# Changing a nanobody against a bacterial YdhG-like domain-containing protein

The target, a YdhG-like domain-containing protein: MAAPKTQQTDEDPQALIDGIGDERKRDDADRLLRLMAEATGEPPKRWGPTMIGFGSFHYRYASGHEGDTMKVGFAPRKTALTLYGLQGHARSAELLSGLGKHTLGKGCVYIKRLDDVDTDVLRELIAHAHAEAEGSLDSHA

The starting nanobody, numbered sequentially along its chain: QLQLVESGGGLVQAGGSMRLSCAASRNKKLLYMGWHRQAPGKQRELVAKIKLKNTDYADSVKGRFTISRDNTKNTVYLQMNSLKVEDTAVYYCAARDIFTMEDYWGQGTQVTVSS

In silico complex, binder last:
């Protein structure tokens, strides 16, 4: 098994969204891209083959292992939107409790349809996670 | 290159109405579009801005001006009602490219409100 470190690339984020065949899923991905850009003030960037990220920071662990990662982002998947970076911050649990229909994975949030969530709460959750990304890492380093 | 083309300006009597429009390149996804204005000898000021869900208005135009967007194209409109002489200015369309975060401006359209 190879588990390569996911890298930011110069590939077009819109091309990933345009490649979604299902119109509803494509529209949701487009809306989430716009919402994350609005909430963070960051341009969308491609990370690996499937992800779109907003903001980045450099990490360095005590072991000497280091790299760059996104602050928040998402991947449009077959069954749901997978949202990254939204858990583990001071207000994450509070904001998730008011979000609406979702499920949680390890470090990610799954949303099947954006119409199932409160987009004002989602915006605040994204903005909070973006603001806390570097601070949260520092507290665990 | 993103280009913004304004239309709809001109001369109108106080109390009247006018609608401005601004068309942008359909090849660009925009974070927001909006209108600014600059009266003679004054600084350029925000008039109205439309984003994904929200609109923002300058206090001086709230209740009188309405910004709207054509969802099928990158076109924004400014409906200006109950116009006042102090609304006289060059009105500029502005937009921000979502992928670069660069701001783009139109050439402006003159609105003149006579008493």
């Amino acid at each position: 098994m190879a588990a390569p470190k996911t890298q930011q690339t110069d590939e077009d984020p819109q091309a990933l969204i345009d490649g979604i065949g299902d119109e509803r899923k494509r529209d949701d991905a487009d809306r989430l891209l716009r919402l994350m850009a609005e909430a963070t003030g960051e341009p969308p960037k491609r990370w690996g083959p499937t992800m779109i990220g907003f903001g980045s920071f450099h990490y360095r662990y005590a072991s000497g292992h280091e790299g760059d990662t996104m602050k928040v982002g998402f991947a449009p998947r077959k069954t749901a939107l997978t949202l990254y970076g939204l858990q583990g911050h001071a207000r994450s649990a509070e904001l998730l409790s008011g979000l609406g229909k979702h499920t949680l994975g390890k470090g990610c949030v799954y949303i099947k349809r954006l119409d199932d969530v409160d987009t004002d709460v989602l915006r605040e959750l994204i903005a909070h996670a973006h603001a806390e990304a570097e601070g949260s890492l520092d507290s665990h380093a | 290159q993103l280009q913004l083309v304004e239309s709809g300006g001109g001369l109108v009597q106080a109390g009247g109405s006018m609608r401005l429009s601004c068309a942008a390149s359909r090849n660009k996804k925009l974070l927001y579009m909006g209108w600014h204005r600059q009266a003679p000898g004054k600084q350029r000021e925000l008039v109205a801005k439309i984003k994904l869900k929200n609109t923002d208005y300058a206090d001086s135009v709230k209740g009188r001006f309405t910004i709207s967007r054509d969802n099928t194209k990158n076109t924004v409109y400014l409906q200006m009602n109950s116009l006042k002489v102090e609304d006289t200015a060059v009105y500029y369309c502005a937009a921000r490219d979502i992928f670069t975060m660069e701001d783009y401006w139109g050439q402006g359209t003159q609105v003149t409100v006579s008493s």

All structures and binding effects here are model predictions, so experiments might show something different.

## L52F

The L52F mutant was predicted to bind more tightly than the starting nanobody. In CDR2, Leu52 had rested against the target's helical Arg34 and Leu35. The larger phenylalanine also reached Arg31, and the backbones of binder residues 52 and 53 gained hydrogen bonds to target Glu38. These gains apparently outweighed losses elsewhere, including binder Leu30's backbone hydrogen bond to target Arg34. This mutant became the template, the design on which further changes were made.

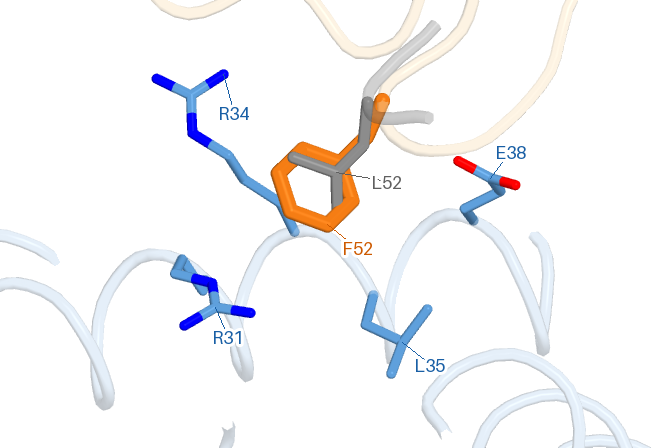
L52F, with the old side chain in gray, the new one in orange, and target Arg31, Arg34, Leu35 and Glu38 in blue. Here and below, any dashes link polar atoms that lie close in one sampled model; the text goes by what most predictions agree on, which may be fewer bonds.

## F52M and F99L

Given F52M and F99L, the model expected greatly diminished binding. The binder lost aromatic rings that had lain against the target's Arg31–Leu35 stretch and, from CDR3, its Pro13 and Pro44. The mutant could not be placed reliably, and neither change could be blamed alone.

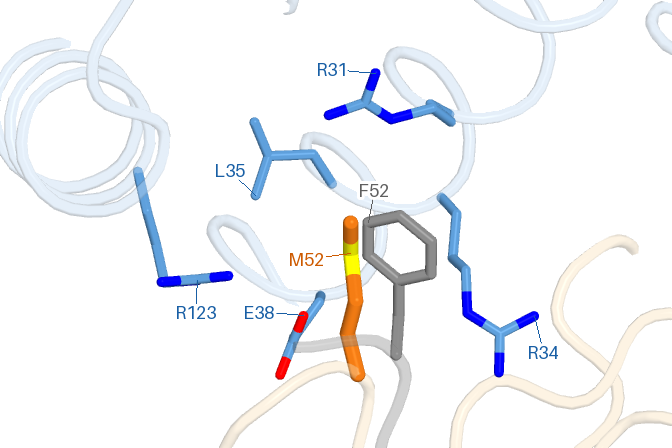
F52M beside target Arg31, Arg34, Leu35, Glu38 and Arg123.

## N54S

Predicted affinity following N54S turned out higher. In CDR2, Asn54 had only grazed target Glu38 and Arg123, whereas serine hydrogen-bonded to Glu38. Its short side chain probably put a hydroxyl at a suitable distance from the carboxylate. The change joined the template.

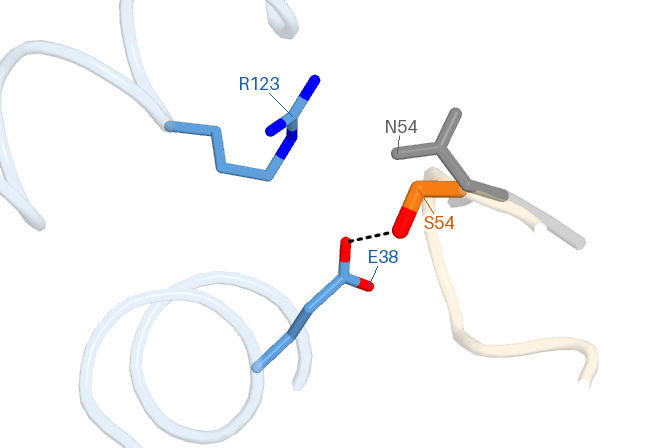
N54S beside target Glu38 and Arg123.

## L30F and S54T

Adding L30F and S54T was expected to tighten binding. Threonine preserved the hydrogen bond to target Glu38, while Phe30 in CDR1 only brushed target Arg34, as leucine had. The contacts did not explain the gain or show which change mattered. Both were carried forward.

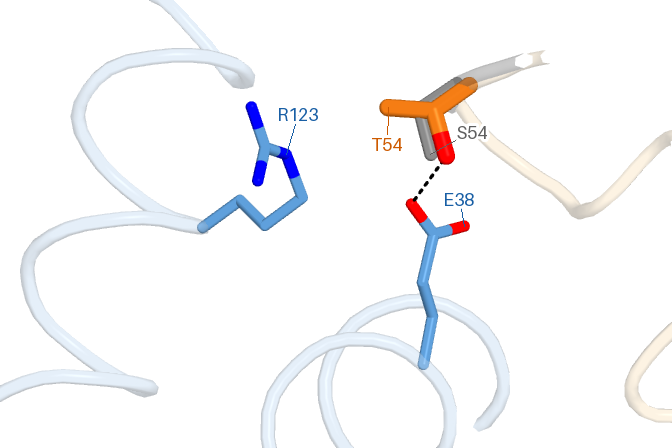
S54T with target Glu38 and Arg123.

## T54K

By the model's reckoning, T54K made a far weaker binder than the template. Lysine gave up the hydrogen bond to target Glu38 and lay against the likewise positive Arg123. Binder residues 52 and 53 also lost their backbone bonds to Glu38, suggesting that extra length and charge repulsion had displaced the loop.

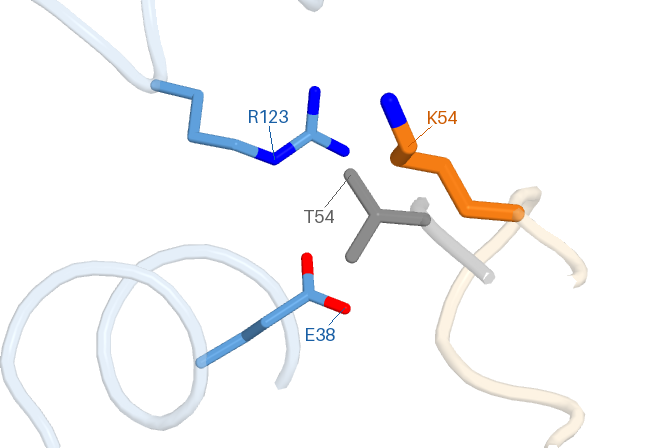
T54K next to target Glu38 and Arg123.

## F30T and K53E

With F30T and K53E in place, the target was predicted to be held more weakly. In CDR2, Lys53 had formed a salt bridge with target Asp120, touched Leu35 and bonded to Glu38 through its backbone. Glutamate lost these, though it kept a hydrogen bond to target Thr119 and paired with Arg31. That looked like a poor trade, but binder Thr30, still at the fringe of the interface, may have contributed.

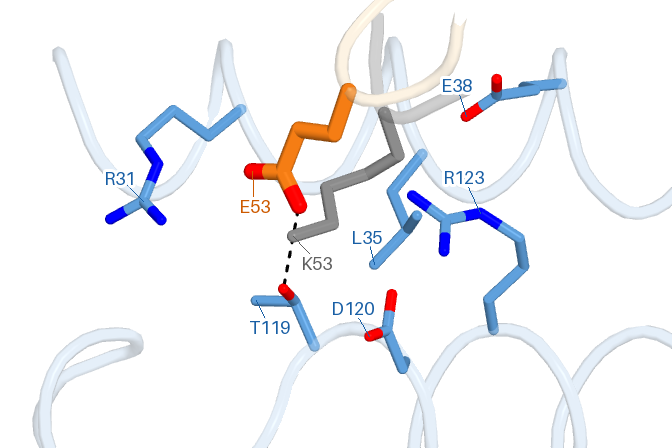
K53E among target Arg31, Leu35, Glu38, Thr119, Asp120 and Arg123.

## T54K and F99Y

The mutant with T54K and F99Y was predicted to bind far more loosely than the template. Binder Tyr99 stayed against target Pro13 and Pro44 and added hydrogen bonds to Gln14. However, binder Lys54 again sat by target Arg123, and CDR2 again lost its hydrogen bonds to Glu38. Since T54K alone had been very costly, tyrosine's own effect remained unclear.

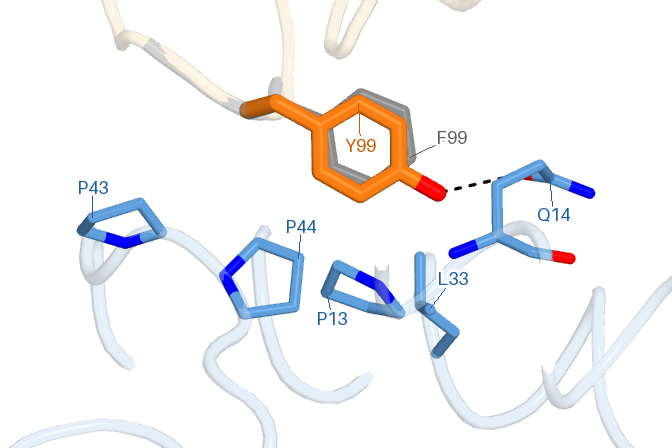
F99Y with target Pro13, Gln14, Leu33, Pro43 and Pro44.

## K51N

Given K51N, the model expected sharply reduced binding. Lys51 in CDR2 had lain against target Glu38, and the shorter, neutral asparagine may have lacked the reach or charge to suit that acidic neighbor. The mutant's structure was too uncertain to confirm this.

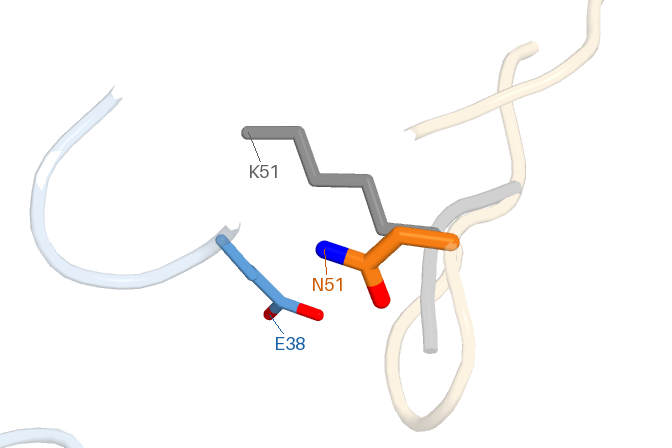
K51N overlaid on the template's pose, beside target Glu38.

## K53W and T54R

Computed affinity after K53W and T54R came out much lower. Binder Trp53 spread across target Arg31, Arg34, Leu35, Glu38 and Thr119, but forfeited the salt bridge to Asp120. Binder Arg54 lost the hydrogen bond to target Glu38 and brought positive charge up against Arg123. Broader packing apparently could not offset the poorer polar pairing.

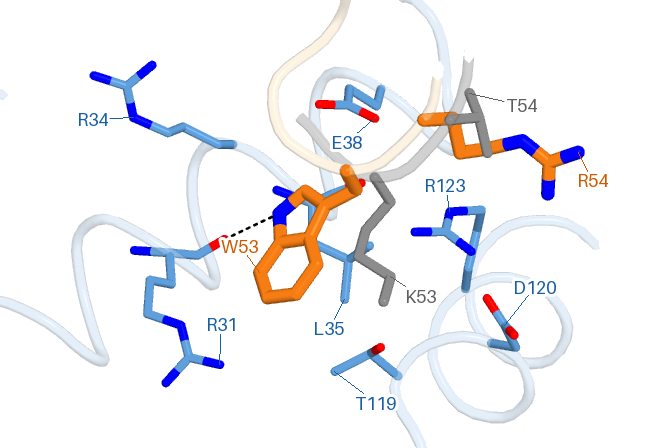
K53W and T54R among target Arg31, Arg34, Leu35, Glu38, Thr119, Asp120 and Arg123.

## L31V

Introducing L31V was expected to make binding much weaker. In CDR1, valine touched target Ala37 and Glu38 just as leucine had, so the contacts offered no clear explanation. The shorter, beta-branched side chain may have fitted less snugly. Binder Arg69 also came close to the like-charged target Arg34.

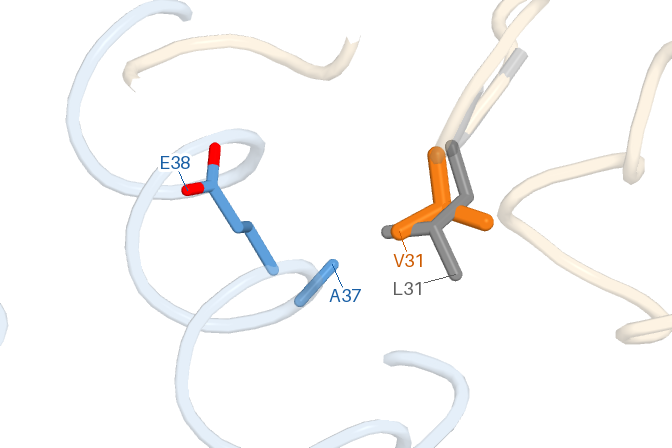
L31V against target Ala37 and Glu38.

## F30P

The model judged F30P a far weaker binder than the template. Binder Phe30 had hardly met target Arg34, and the mutant gave no trustworthy complex to inspect. Proline restricts the backbone and lacks an amide hydrogen, so it may have distorted CDR1.

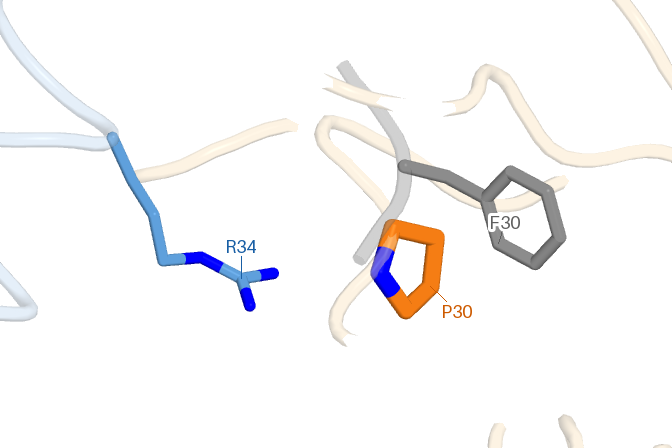
F30P near target Arg34.

## K51Q and I98W

With K51Q and I98W, the predicted hold on the target was much weaker. Binder Lys51 had contacted target Glu38, while Ile98 in CDR3 had nestled against target Arg34 and Ala37. Lost charge or excess bulk could have been responsible, but no reliable arrangement emerged.

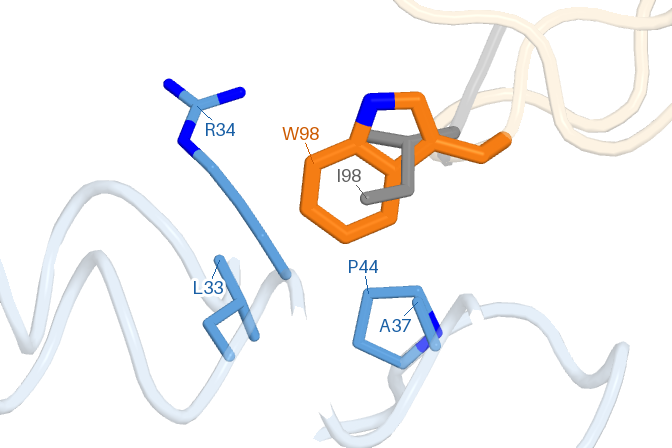
I98W beside target Leu33, Arg34, Ala37 and Pro44.

## F52D and F99M

The mutant carrying F52D and F99M was modelled as a far looser binder than the template. Its placement was uncertain. Both rings were again gone, and aspartate put a charge where phenylalanine had covered the target's hydrophobic Leu35, plausibly a poor match despite the nearby arginines.

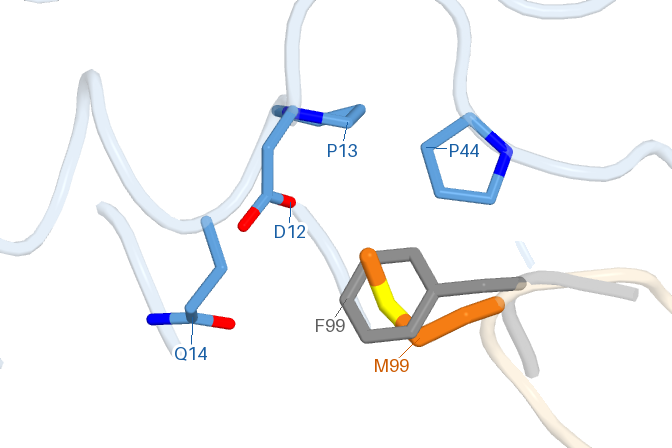
F99M with target Asp12, Pro13, Gln14 and Pro44.

## L31I and F52P

Given L31I and F52P, the model expected much poorer binding. It could not settle on a complex. Proline removed the binder's ring from the target helix and may have bent the backbone that bonded to Glu38, while isoleucine altered the shape facing target Ala37.

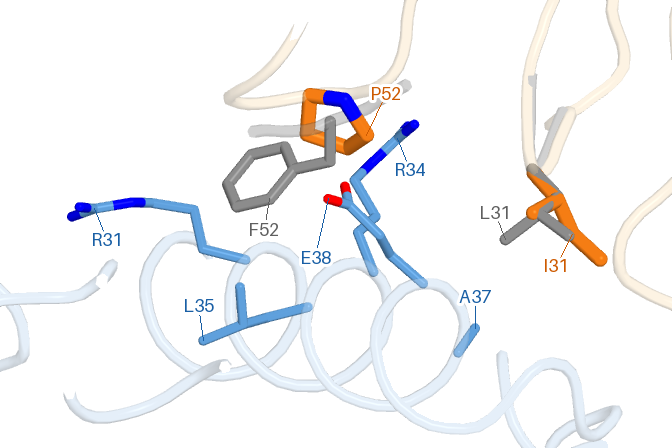
F52P and L31I overlaid on the template's pose, with target Arg31, Arg34, Leu35, Ala37 and Glu38.

## F30Y and L31I

Predicted affinity following F30Y and L31I was far lower. Tyrosine added a hydroxyl at the interface's edge, and isoleucine moved the branch point of the side chain facing target Ala37 and Glu38. The new contacts could not be trusted. The result echoed L31V, although L31I was never tried alone.

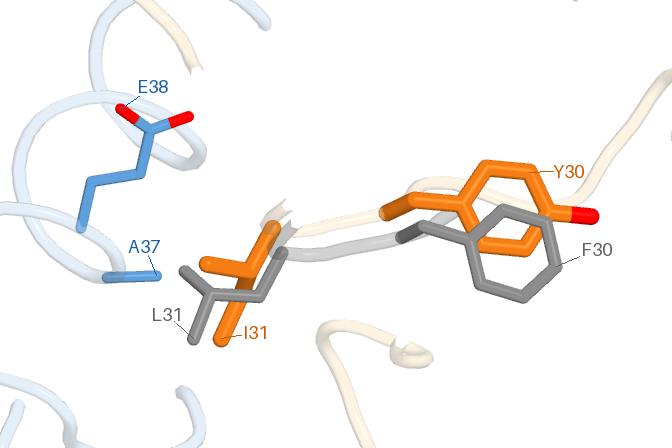
L31I and F30Y with target Ala37 and Glu38.

## The final design: L30F, L52F and N54T

The best design was the template reached with the fourth mutant: QLQLVESGGGLVQAGGSMRLSCAASRNKKFLYMGWHRQAPGKQRELVAKIKFKTTDYADSVKGRFTISRDNTKNTVYLQMNSLKVEDTAVYYCAARDIFTMEDYWGQGTQVTVSS

It carried L30F, L52F and N54T, the last by way of serine. Its interface was modelled with confidence, and its predicted binding was far better than the starting nanobody's.

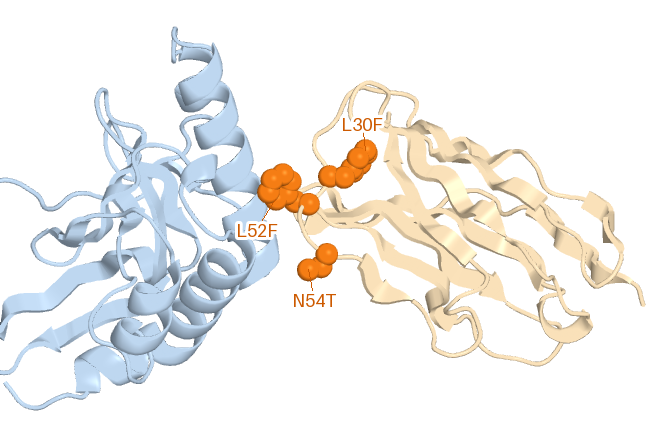
The final complex, with the target in pale blue, the binder in pale orange, and the L30F, L52F and N54T side chains as orange spheres.

## What this target wants from a binder

The predictions favored a CDR2 built around target Glu38. That meant lysine at binder position 51, phenylalanine at 52 to cover the neighboring helix surface, and a small hydroxyl side chain at 54 to donate a hydrogen bond. Binder Lys53 added a backbone bond to Glu38 and reached target Thr119 and Asp120.

In CDR1, the model preferred leucine at 31, while Lys29, never varied, paired with target Asp30. CDR3 supplied hydrophobic surfaces: Ile98 against target Arg34 and Ala37, Phe99 against target Pro13 and Pro44, and Met101 against target Glu42 and Pro43. None of these CDR3 residues was changed alone, so their requirements were less certain.

The predictions argued against long, positive side chains at binder position 54, beta-branching at 31, proline at 30 and asparagine at 51. Every mutant that gave up the ring at 52 also fared poorly, and new contacts elsewhere never made up for losing CDR2's hydrogen bonds to target Glu38.